Nanobody design against a Paenibacillus DUF1643 domain-containing protein

The target, a DUF1643 domain-containing protein from Paenibacillus: MERNSRLLAILSWGGRTIIIEEILQVSARNIYDEEECCRYSLTRCWDSTKDKSTIIMFNPARVNPMPFRLGSTLSNIVSHLEKENVGSIEVVNLYPYVTDKKKSLPRSERKFNTKNFQYIKEAVNSSNIVVLFWGNDGIASRNPKFIKLLKENSEKLRCFRVTPKNCPDYIYGLSLKIHSLQKCTISENGDITIKN

The starting nanobody, numbered sequentially like the target rather than by an antibody scheme: QVQLQESGGGLVQPGGSLRLSCAASGDISKFYMMGWYRQSPGKQRELVATIRNSGTTNHVYSVKGRFTISRENAKNAWYLQMNSLKPEDTGVYYCHARLNDGSRSWGQGTQVTVSS

Backbone model:
Amino acid sequence: MERNSRLLAILSWGGRTIIIEEILQVSARNIYDEEECCRYSLTRCWDSTKDKSTIIMFNPARVNPMPFRLGSTLSNIVSHLEKENVGSIEVVNLYPYVTDKKKSLPRSERKFNTKNFQYIKEAVNSSNIVVLFWGNDGIASRNPKFIKLLKENSEKLRCFRVTPKNCPDYIYGLSLKIHSLQKCTISENGDITIKN
Amino acid sequence: QVQLQESGGGLVQPGGSLRLSCAASGDISKFYMMGWYRQSPGKQRELVATIRNSGTTNHVYSVKGRFTISRENAKNAWYLQMNSLKPEDTGVYYCHARLNDGSRSWGQGTQVTVSS
Repeated sequence: MERNSRLLAILSWGGRTIIIEEILQVSARNIYDEEECCRYSLTRCWDSTKDKSTIIMFNPARVNPMPFRLGSTLSNIVSHLEKENVGSIEVVNLYPYVTDKKKSLPRSERKFNTKNFQYIKEAVNSSNIVVLFWGNDGIASRNPKFIKLLKENSEKLRCFRVTPKNCPDYIYGLSLKIHSLQKCTISENGDITIKN
Repeated sequence: QVQLQESGGGLVQPGGSLRLSCAASGDISKFYMMGWYRQSPGKQRELVATIRNSGTTNHVYSVKGRFTISRENAKNAWYLQMNSLKPEDTGVYYCHARLNDGSRSWGQGTQVTVSS
């Protein structure tokens, strides 16, 4: 039985000349609240037979809705996750309000959002790997409910590096050559420490 | 406390145009999002369009190409230009603002009627 409805065409008679046609499907889902201008979840799946990873970022940016366009940062994270047998991602954010830049996030939108937290919780609980990638933060990542969720999923936690303020860093120009995914822990106050 | 007042509603034939205005009692540079909502009889209030302090606009699918939101900071006002009006656009239109301090403000509403 082929997993995930893959179609294989195998031709063989008298010799072992094999031409294989493989049809692969990509699924994409965005959960967006147009009234509040919030994106709660972005999901991409390219191999449902493999593991799922959550990626927790700071806040969503406006992106092209085309399923194959993730932007360079997410594409680079996916490249690292493919080495971890990951076939799908779910991007969630500390703050759900959609902006282009961190500094353009209105102060009133930079607070712990209970509805957004339910999406974070569902994503984390359904994933095999949780990549922490939000940069410096002193509000949502320090919330007791958020910290409890990550402590309960401690074996899943990964980041690439930690900032001087003990937050999981946001890395521009992430590359397979220079950076590697590291196991990490979260303390009672929300500080992130690399285990190795 | 910021107060919002709509104007420009009225009765119009299908295919016609109206321009709604929202005047604010305070400096709209302190708003990060301004918008228009509408409520048809027997239905819930729904978003029509928004404009951010950056100038970025968003229009719901049913009005794209027909309605345009704009603002004029010097007059502490924003507008909804409504063209190619349809009977389905009939309702009470409310202006709405999200302020940097976290508060939200609503206008009292202005009736738009598109008669068939």

Every structure and every effect on binding described here was computed, not measured.

1. R52P replaced a CDR2 arginine that hydrogen-bonded to the backbone of target Val98 but lay near the like-charged target Arg62. Predicted affinity held about steady, and the starting sequence remained the working design. Proline only grazed target Tyr97, while binder Ser54 found a hydrogen bond to target Ser104 and binder Arg98 lost one to the Glu35 backbone. Relief from charge repulsion may have offset the lost bonds.

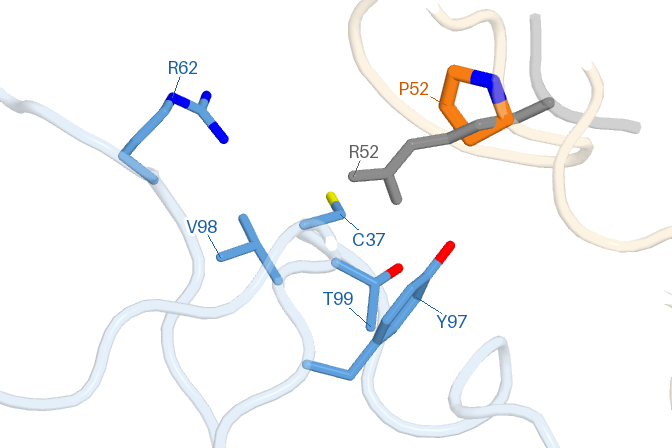
R52P near target Arg62, Tyr97 and Val98, with the old side chain gray, the new one orange and target residues blue. Here and below, any dashes link polar atoms that lie close in one sampled model; the text follows the consensus of the predictions, so the two can differ.

2. T56L changed a CDR2 threonine that just brushed target Arg62. The nanobody was now predicted to bind far less readily, and the mutation was dropped. No reliable pose emerged, which so marginal a contact does not explain.

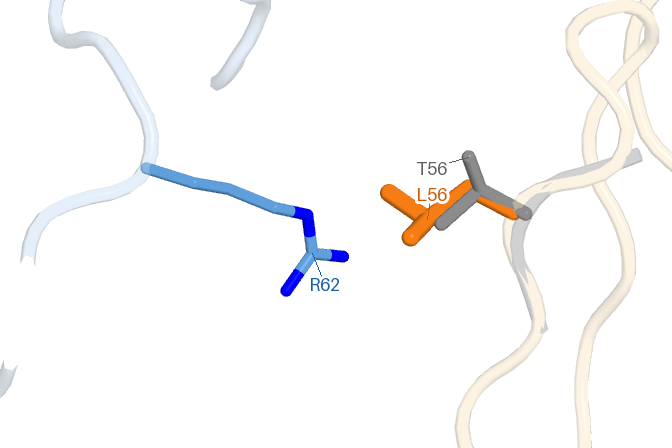
T56L laid onto the earlier design's pose, beside target Arg62.

3. L99T altered a CDR3 leucine in faint contact with target Ser108. With threonine in the sequence, computed affinity was higher, and this became the working design. The backbone of Thr99 hydrogen-bonded to Ser108, and neighboring binder Asn100 gained a main-chain-to-main-chain bond with the same serine. Since both bonds used the nanobody's backbone, the smaller, branched residue probably helped by letting the loop settle against the target helix.

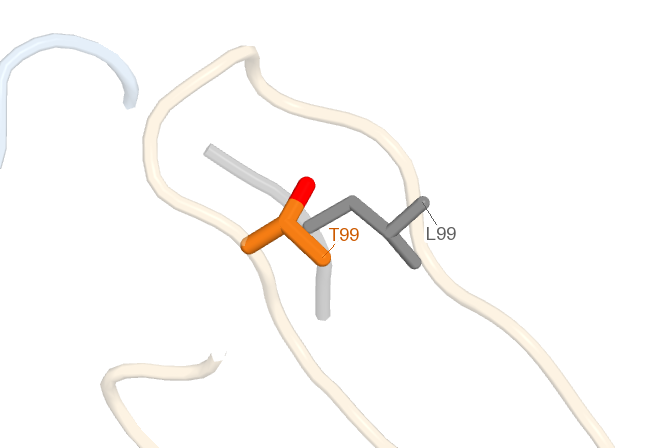
L99T, with no target residue close enough to be drawn.

4. N100Q lengthened the CDR3 asparagine whose backbone paired with that of target Ser108. The prediction was a probable impairment, so Asn100 stayed. Glutamine kept the pairing and packed against target Pro106, while binder Arg98 traded a hydrogen bond to the backbone of target Glu36 for a salt bridge with its side chain. These contacts offer no clear reason for the decline.

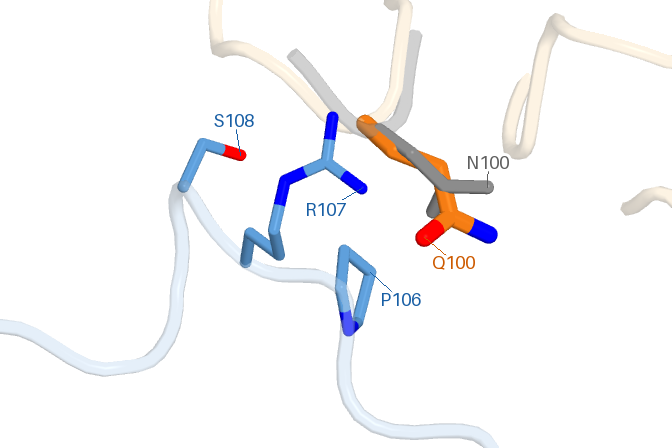
N100Q with target Pro106, Arg107 and Ser108.

5. R52M removed the charge from binder Arg52, which still bonded to the backbone of target Val98 and sat near Arg62, and now also formed a salt bridge with target Asp100. Predicted affinity fell steeply, and the variant was set aside. It could not be placed on the target with confidence. This design may have relied on the arginine's polar contacts, which methionine cannot make.

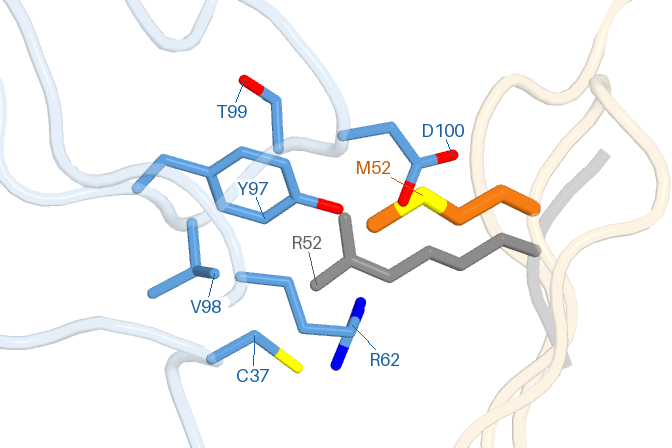
R52M among target Arg62, Tyr97, Val98 and Asp100.

6. T56L was tried in the Thr99 background, where binder Thr56 packed against target Arg62 and hydrogen-bonded to target Asp100. The nanobody was expected to bind less readily, and the working design stood. Leucine made no lasting contact, and binder Arg52 and Ser54 also lost their bonds to Asp100, although Arg98 gained a salt bridge to target Glu36. Without the threonine hydroxyl, CDR2 seems to have let go of the Asp100 patch with too little in return.

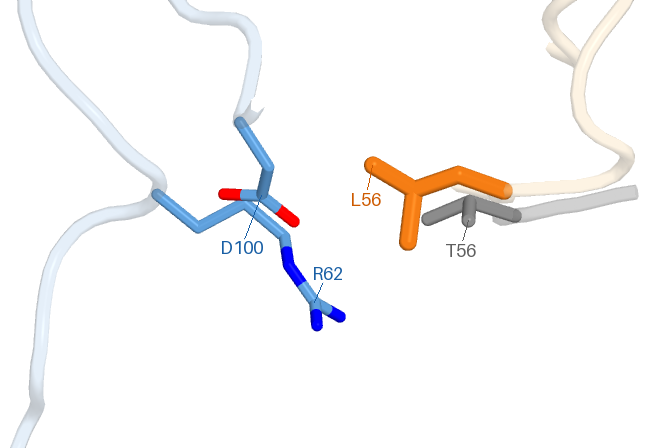
T56L with target Arg62 and Asp100.

7. M33I+T50N+T56L+N100Q touched all three CDRs. Binder Met33 had packed against target Cys37 and Tyr97, Thr50 had no stable contact, Thr56 engaged Arg62 and Asp100, and Asn100 paired with the Ser108 backbone. With these in place, predicted affinity was higher, and all four were carried forward. Ile33 kept Cys37, Asn50 reached the backbone of target Glu34, and Gln100 added to the backbone bonding with Ser108. Leu56 had no steady partner, and binder Arg52 left Arg62 and Asp100 to pack against Cys37. Two mutations that had hurt alone were thus accommodated, perhaps because CDR2 had a new foothold, but no single one can be credited.

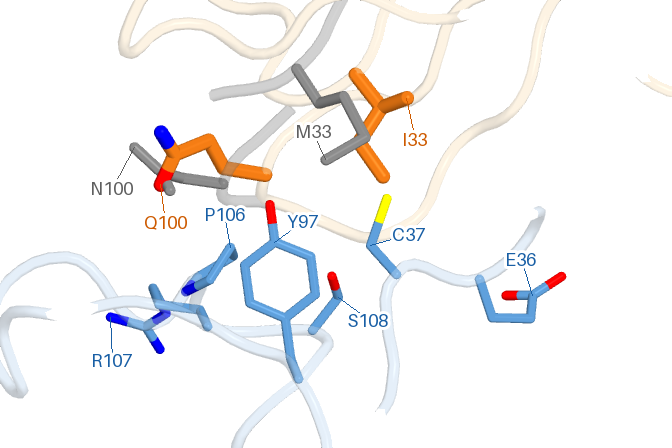
N100Q and M33I with target Cys37, Tyr97, Pro106 and Ser108.

8. I33L+N50T+L56I+Q100N revisited the same positions: Ile33 against target Cys37, Asn50 bonded to the Glu34 backbone, the uninvolved Leu56, and Gln100 bonded to Ser108. The model indicated a probable impairment, and none was kept. Leu33 still met Cys37 and Ile56 remained free, but Thr50 lost Glu34 and binder Asn100 only skimmed the target from Pro106 to Ser108. The missing hydrogen bonds are the likeliest cause, though the mutations were not separated.

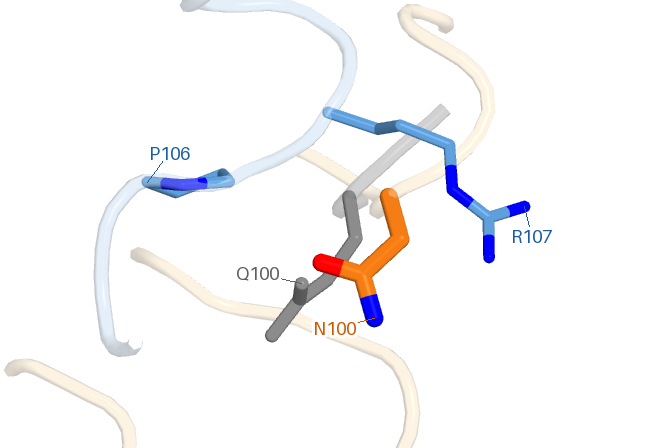
Q100N beside target Pro106 and Arg107.

9. D101E extended a CDR3 aspartate that lay at the edge of contact with target Ser108. Computed affinity declined sharply, so Asp101 was retained. No dependable pose was found. The contacts do not account for such sensitivity to one methylene, though the aspartate may help shape the loop.

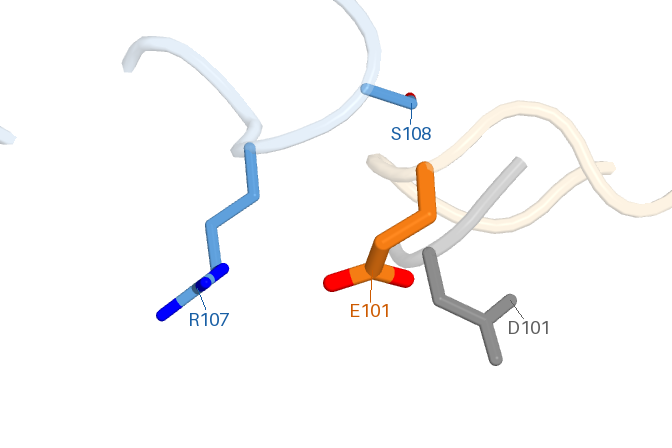
D101E laid onto the earlier design's pose, near target Arg107 and Ser108.

10. R52M returned in a background where binder Arg52 packed against target Cys37 and bonded to the Val98 backbone, with no bridge to Asp100. The nanobody was now predicted to bind more readily, and this became the working design. Met52 packed against both Cys37 and Tyr97. Binder Tyr32 gained a backbone hydrogen bond to Tyr97, and binder Asn58 switched from target Glu34 to the target's own Tyr32. The contrast with variant 5 suggests that a flexible nonpolar side chain paid off once this position faced Cys37 and had no salt bridge to lose.

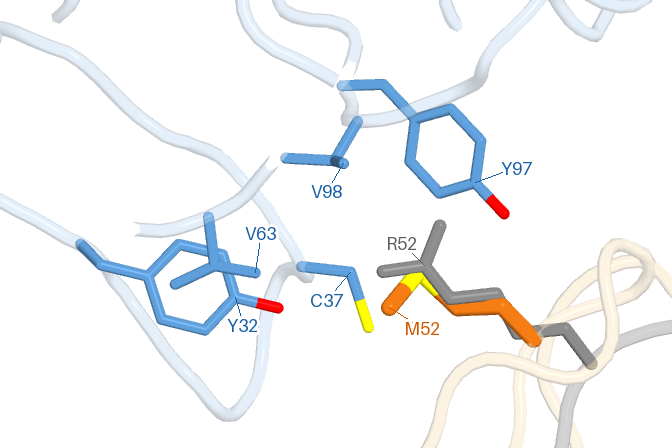
R52M with target Tyr32, Cys37, Tyr97 and Val98.

11. R98K swapped the CDR3 arginine that bonded to the backbone of target Glu35 and formed a salt bridge with Glu36. With lysine present, expected affinity was essentially unchanged, and Arg98 stayed. Lys98 bridged both Glu36 and Glu109, and binder Ile33 packed against Glu36, but Glu35 lost its hydrogen bonds to position 98 and binder Tyr37. Positive charge appeared to matter more in this acidic patch than which residue supplied it.

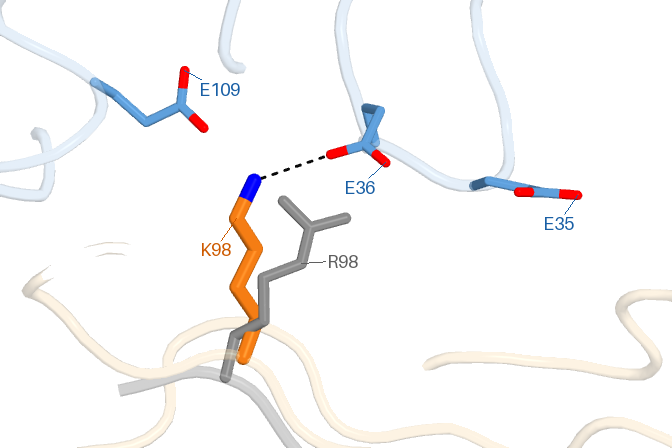
R98K with target Glu35, Glu36 and Glu109.

12. N50T+M52R+T99L+Q100N restored four starting residues. Binder Asn50 had bonded to the Glu34 backbone, Met52 had packed against Cys37 and Tyr97, Thr99 had grazed Ser108, and Gln100 had held Pro106 and Ser108. The computed result was a severe impairment, and the reversions were discarded. No credible pose remained. Ile33 and Leu56 were left without the mutations that had accompanied or followed them, and the outcome recalled that of Leu56 alone in variant 2.

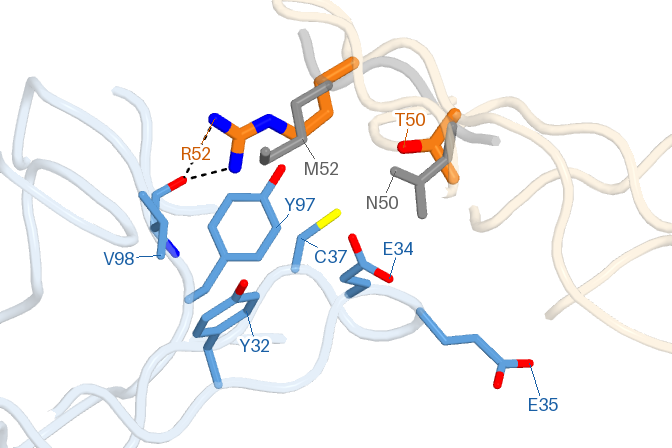
M52R and N50T with target Glu34, Cys37, Tyr97 and Val98.

13. Y32V+I33W+H59N+D101L centered on CDR1, where binder Tyr32 packed against target Tyr97, Pro106 and Glu109 and hydrogen-bonded to Tyr97, Ser108 and Glu109. Ile33 lay against Cys37 and Tyr97, while His59 only brushed Glu34, and Asp101 did likewise with Arg107 and Ser108. Predicted affinity dropped a long way, and the working design was unchanged. The model gave no trustworthy pose. Losing the tyrosine or crowding position 33 with tryptophan could be responsible, as could disturbing Asp101.

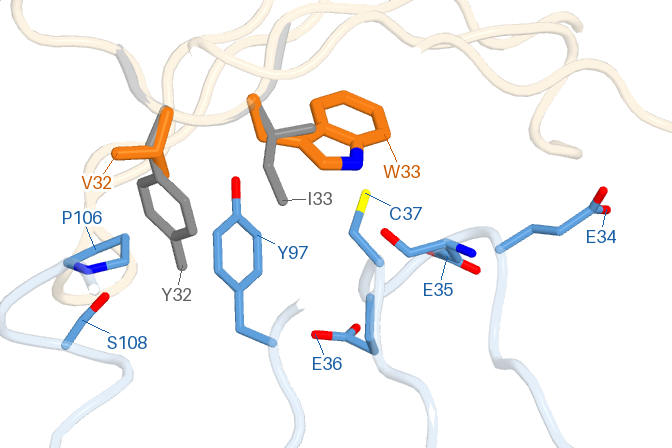
Y32V and I33W laid onto the earlier design's pose, with target Cys37, Tyr97, Pro106 and Ser108.

14. Y32I+M52F+T99S+D101E replaced the same well-connected tyrosine, the methionine lying against target Cys37 and Tyr97, and two CDR3 residues at the fringe of Ser108. The nanobody was predicted to bind much less readily, and the set was rejected. Its placement was too uncertain to read contacts from. D101E had been similarly damaging alone, so little could be inferred about Ile32, Phe52 or Ser99.

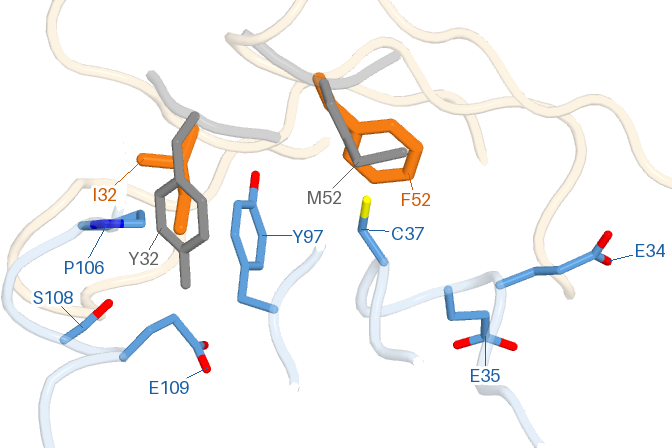
Y32I and M52F with target Cys37, Tyr97, Pro106 and Glu109.

15. Y32K changed only the CDR1 tyrosine nestled among target Tyr97, Pro106, Ser108 and Glu109. With this mutation, modelled affinity was far lower, and the tyrosine was kept. No convincing pose was obtained. Lysine could in principle pair with Glu109, but it presumably could not reproduce the packing and hydrogen bonding of a rigid phenol.

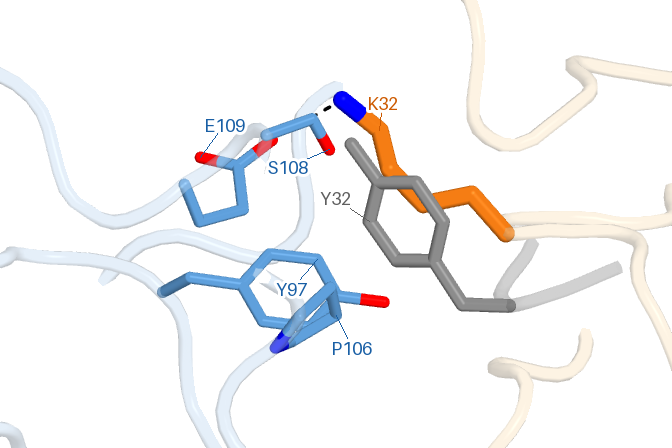
Y32K with target Tyr97, Pro106, Ser108 and Glu109.

16. Y32F removed just the hydroxyl from binder Tyr32, which packed against target Tyr97, Pro106 and Glu109 and bonded to Ser108 and Glu109. The prediction was a large impairment, so the working design stood. Phe32 kept the backbone bond to Tyr97 and the packing with Tyr97 and Pro106, but lost Ser108 and Glu109. Binder Tyr37 lost its bond to Glu35 and Asn58 left target Tyr32, while Asn53 gained a bond to the Ser104 backbone. The ring alone was apparently insufficient, and the hydroxyl may help position the whole nanobody.

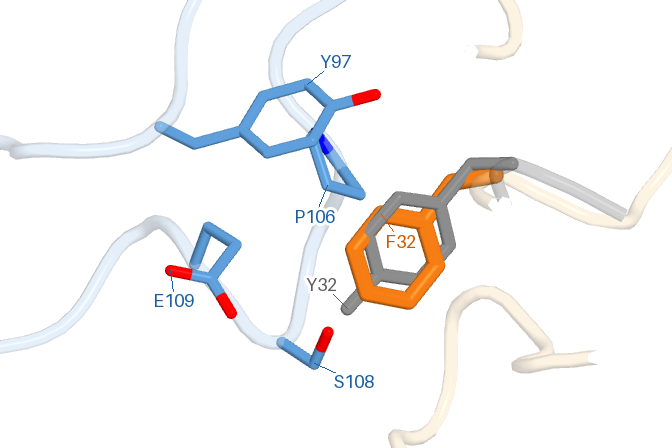
Y32F with target Tyr97, Pro106, Ser108 and Glu109.

The best design was variant 10, carrying M33I+T50N+R52M+T56L+L99T+N100Q. It was predicted to bind far better than the start, with moderate confidence in the modelled interface.

Its sequence: QVQLQESGGGLVQPGGSLRLSCAASGDISKFYIMGWYRQSPGKQRELVANIMNSGLTNHVYSVKGRFTISRENAKNAWYLQMNSLKPEDTGVYYCHARTQDGSRSWGQGTQVTVSS

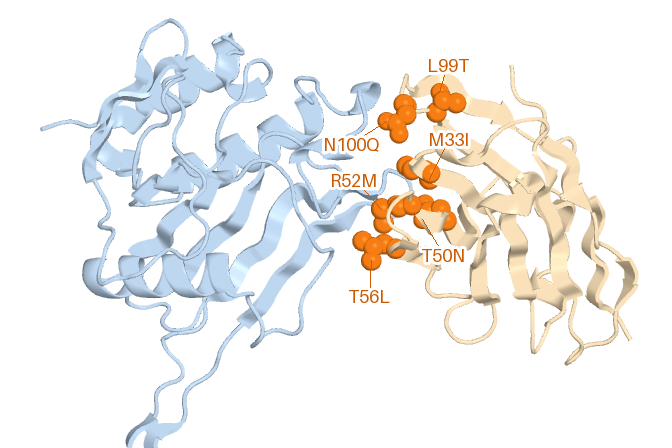
The final complex, with the target pale blue, the nanobody pale orange and side chains that differ from the start as orange spheres.

Against this target, the predictions favor tyrosine at binder position 32, its ring on target Tyr97 and Pro106 and its hydroxyl available to Ser108 and Glu109. They favor moderately sized nonpolar side chains, Ile33 and Met52, over target Cys37 and Tyr97. The acidic stretch from Glu34 to Glu36 was best met by a positive charge at binder position 98, arginine or lysine, supported by Arg104, Asn50 and the framework's Tyr37 and Leu47. Binder Asn58 engaged target Tyr32, and Thr99 and Gln100 suited a CDR3 whose backbone bonds to Ser108.

The predictions argue against replacing binder Tyr32, even with phenylalanine, and against lengthening Asp101 despite its slight contact. They also warn against transplanting Met52, Leu56 or Gln100 singly: each lowered predicted affinity in an earlier background, and appeared in an improved design only alongside other mutations.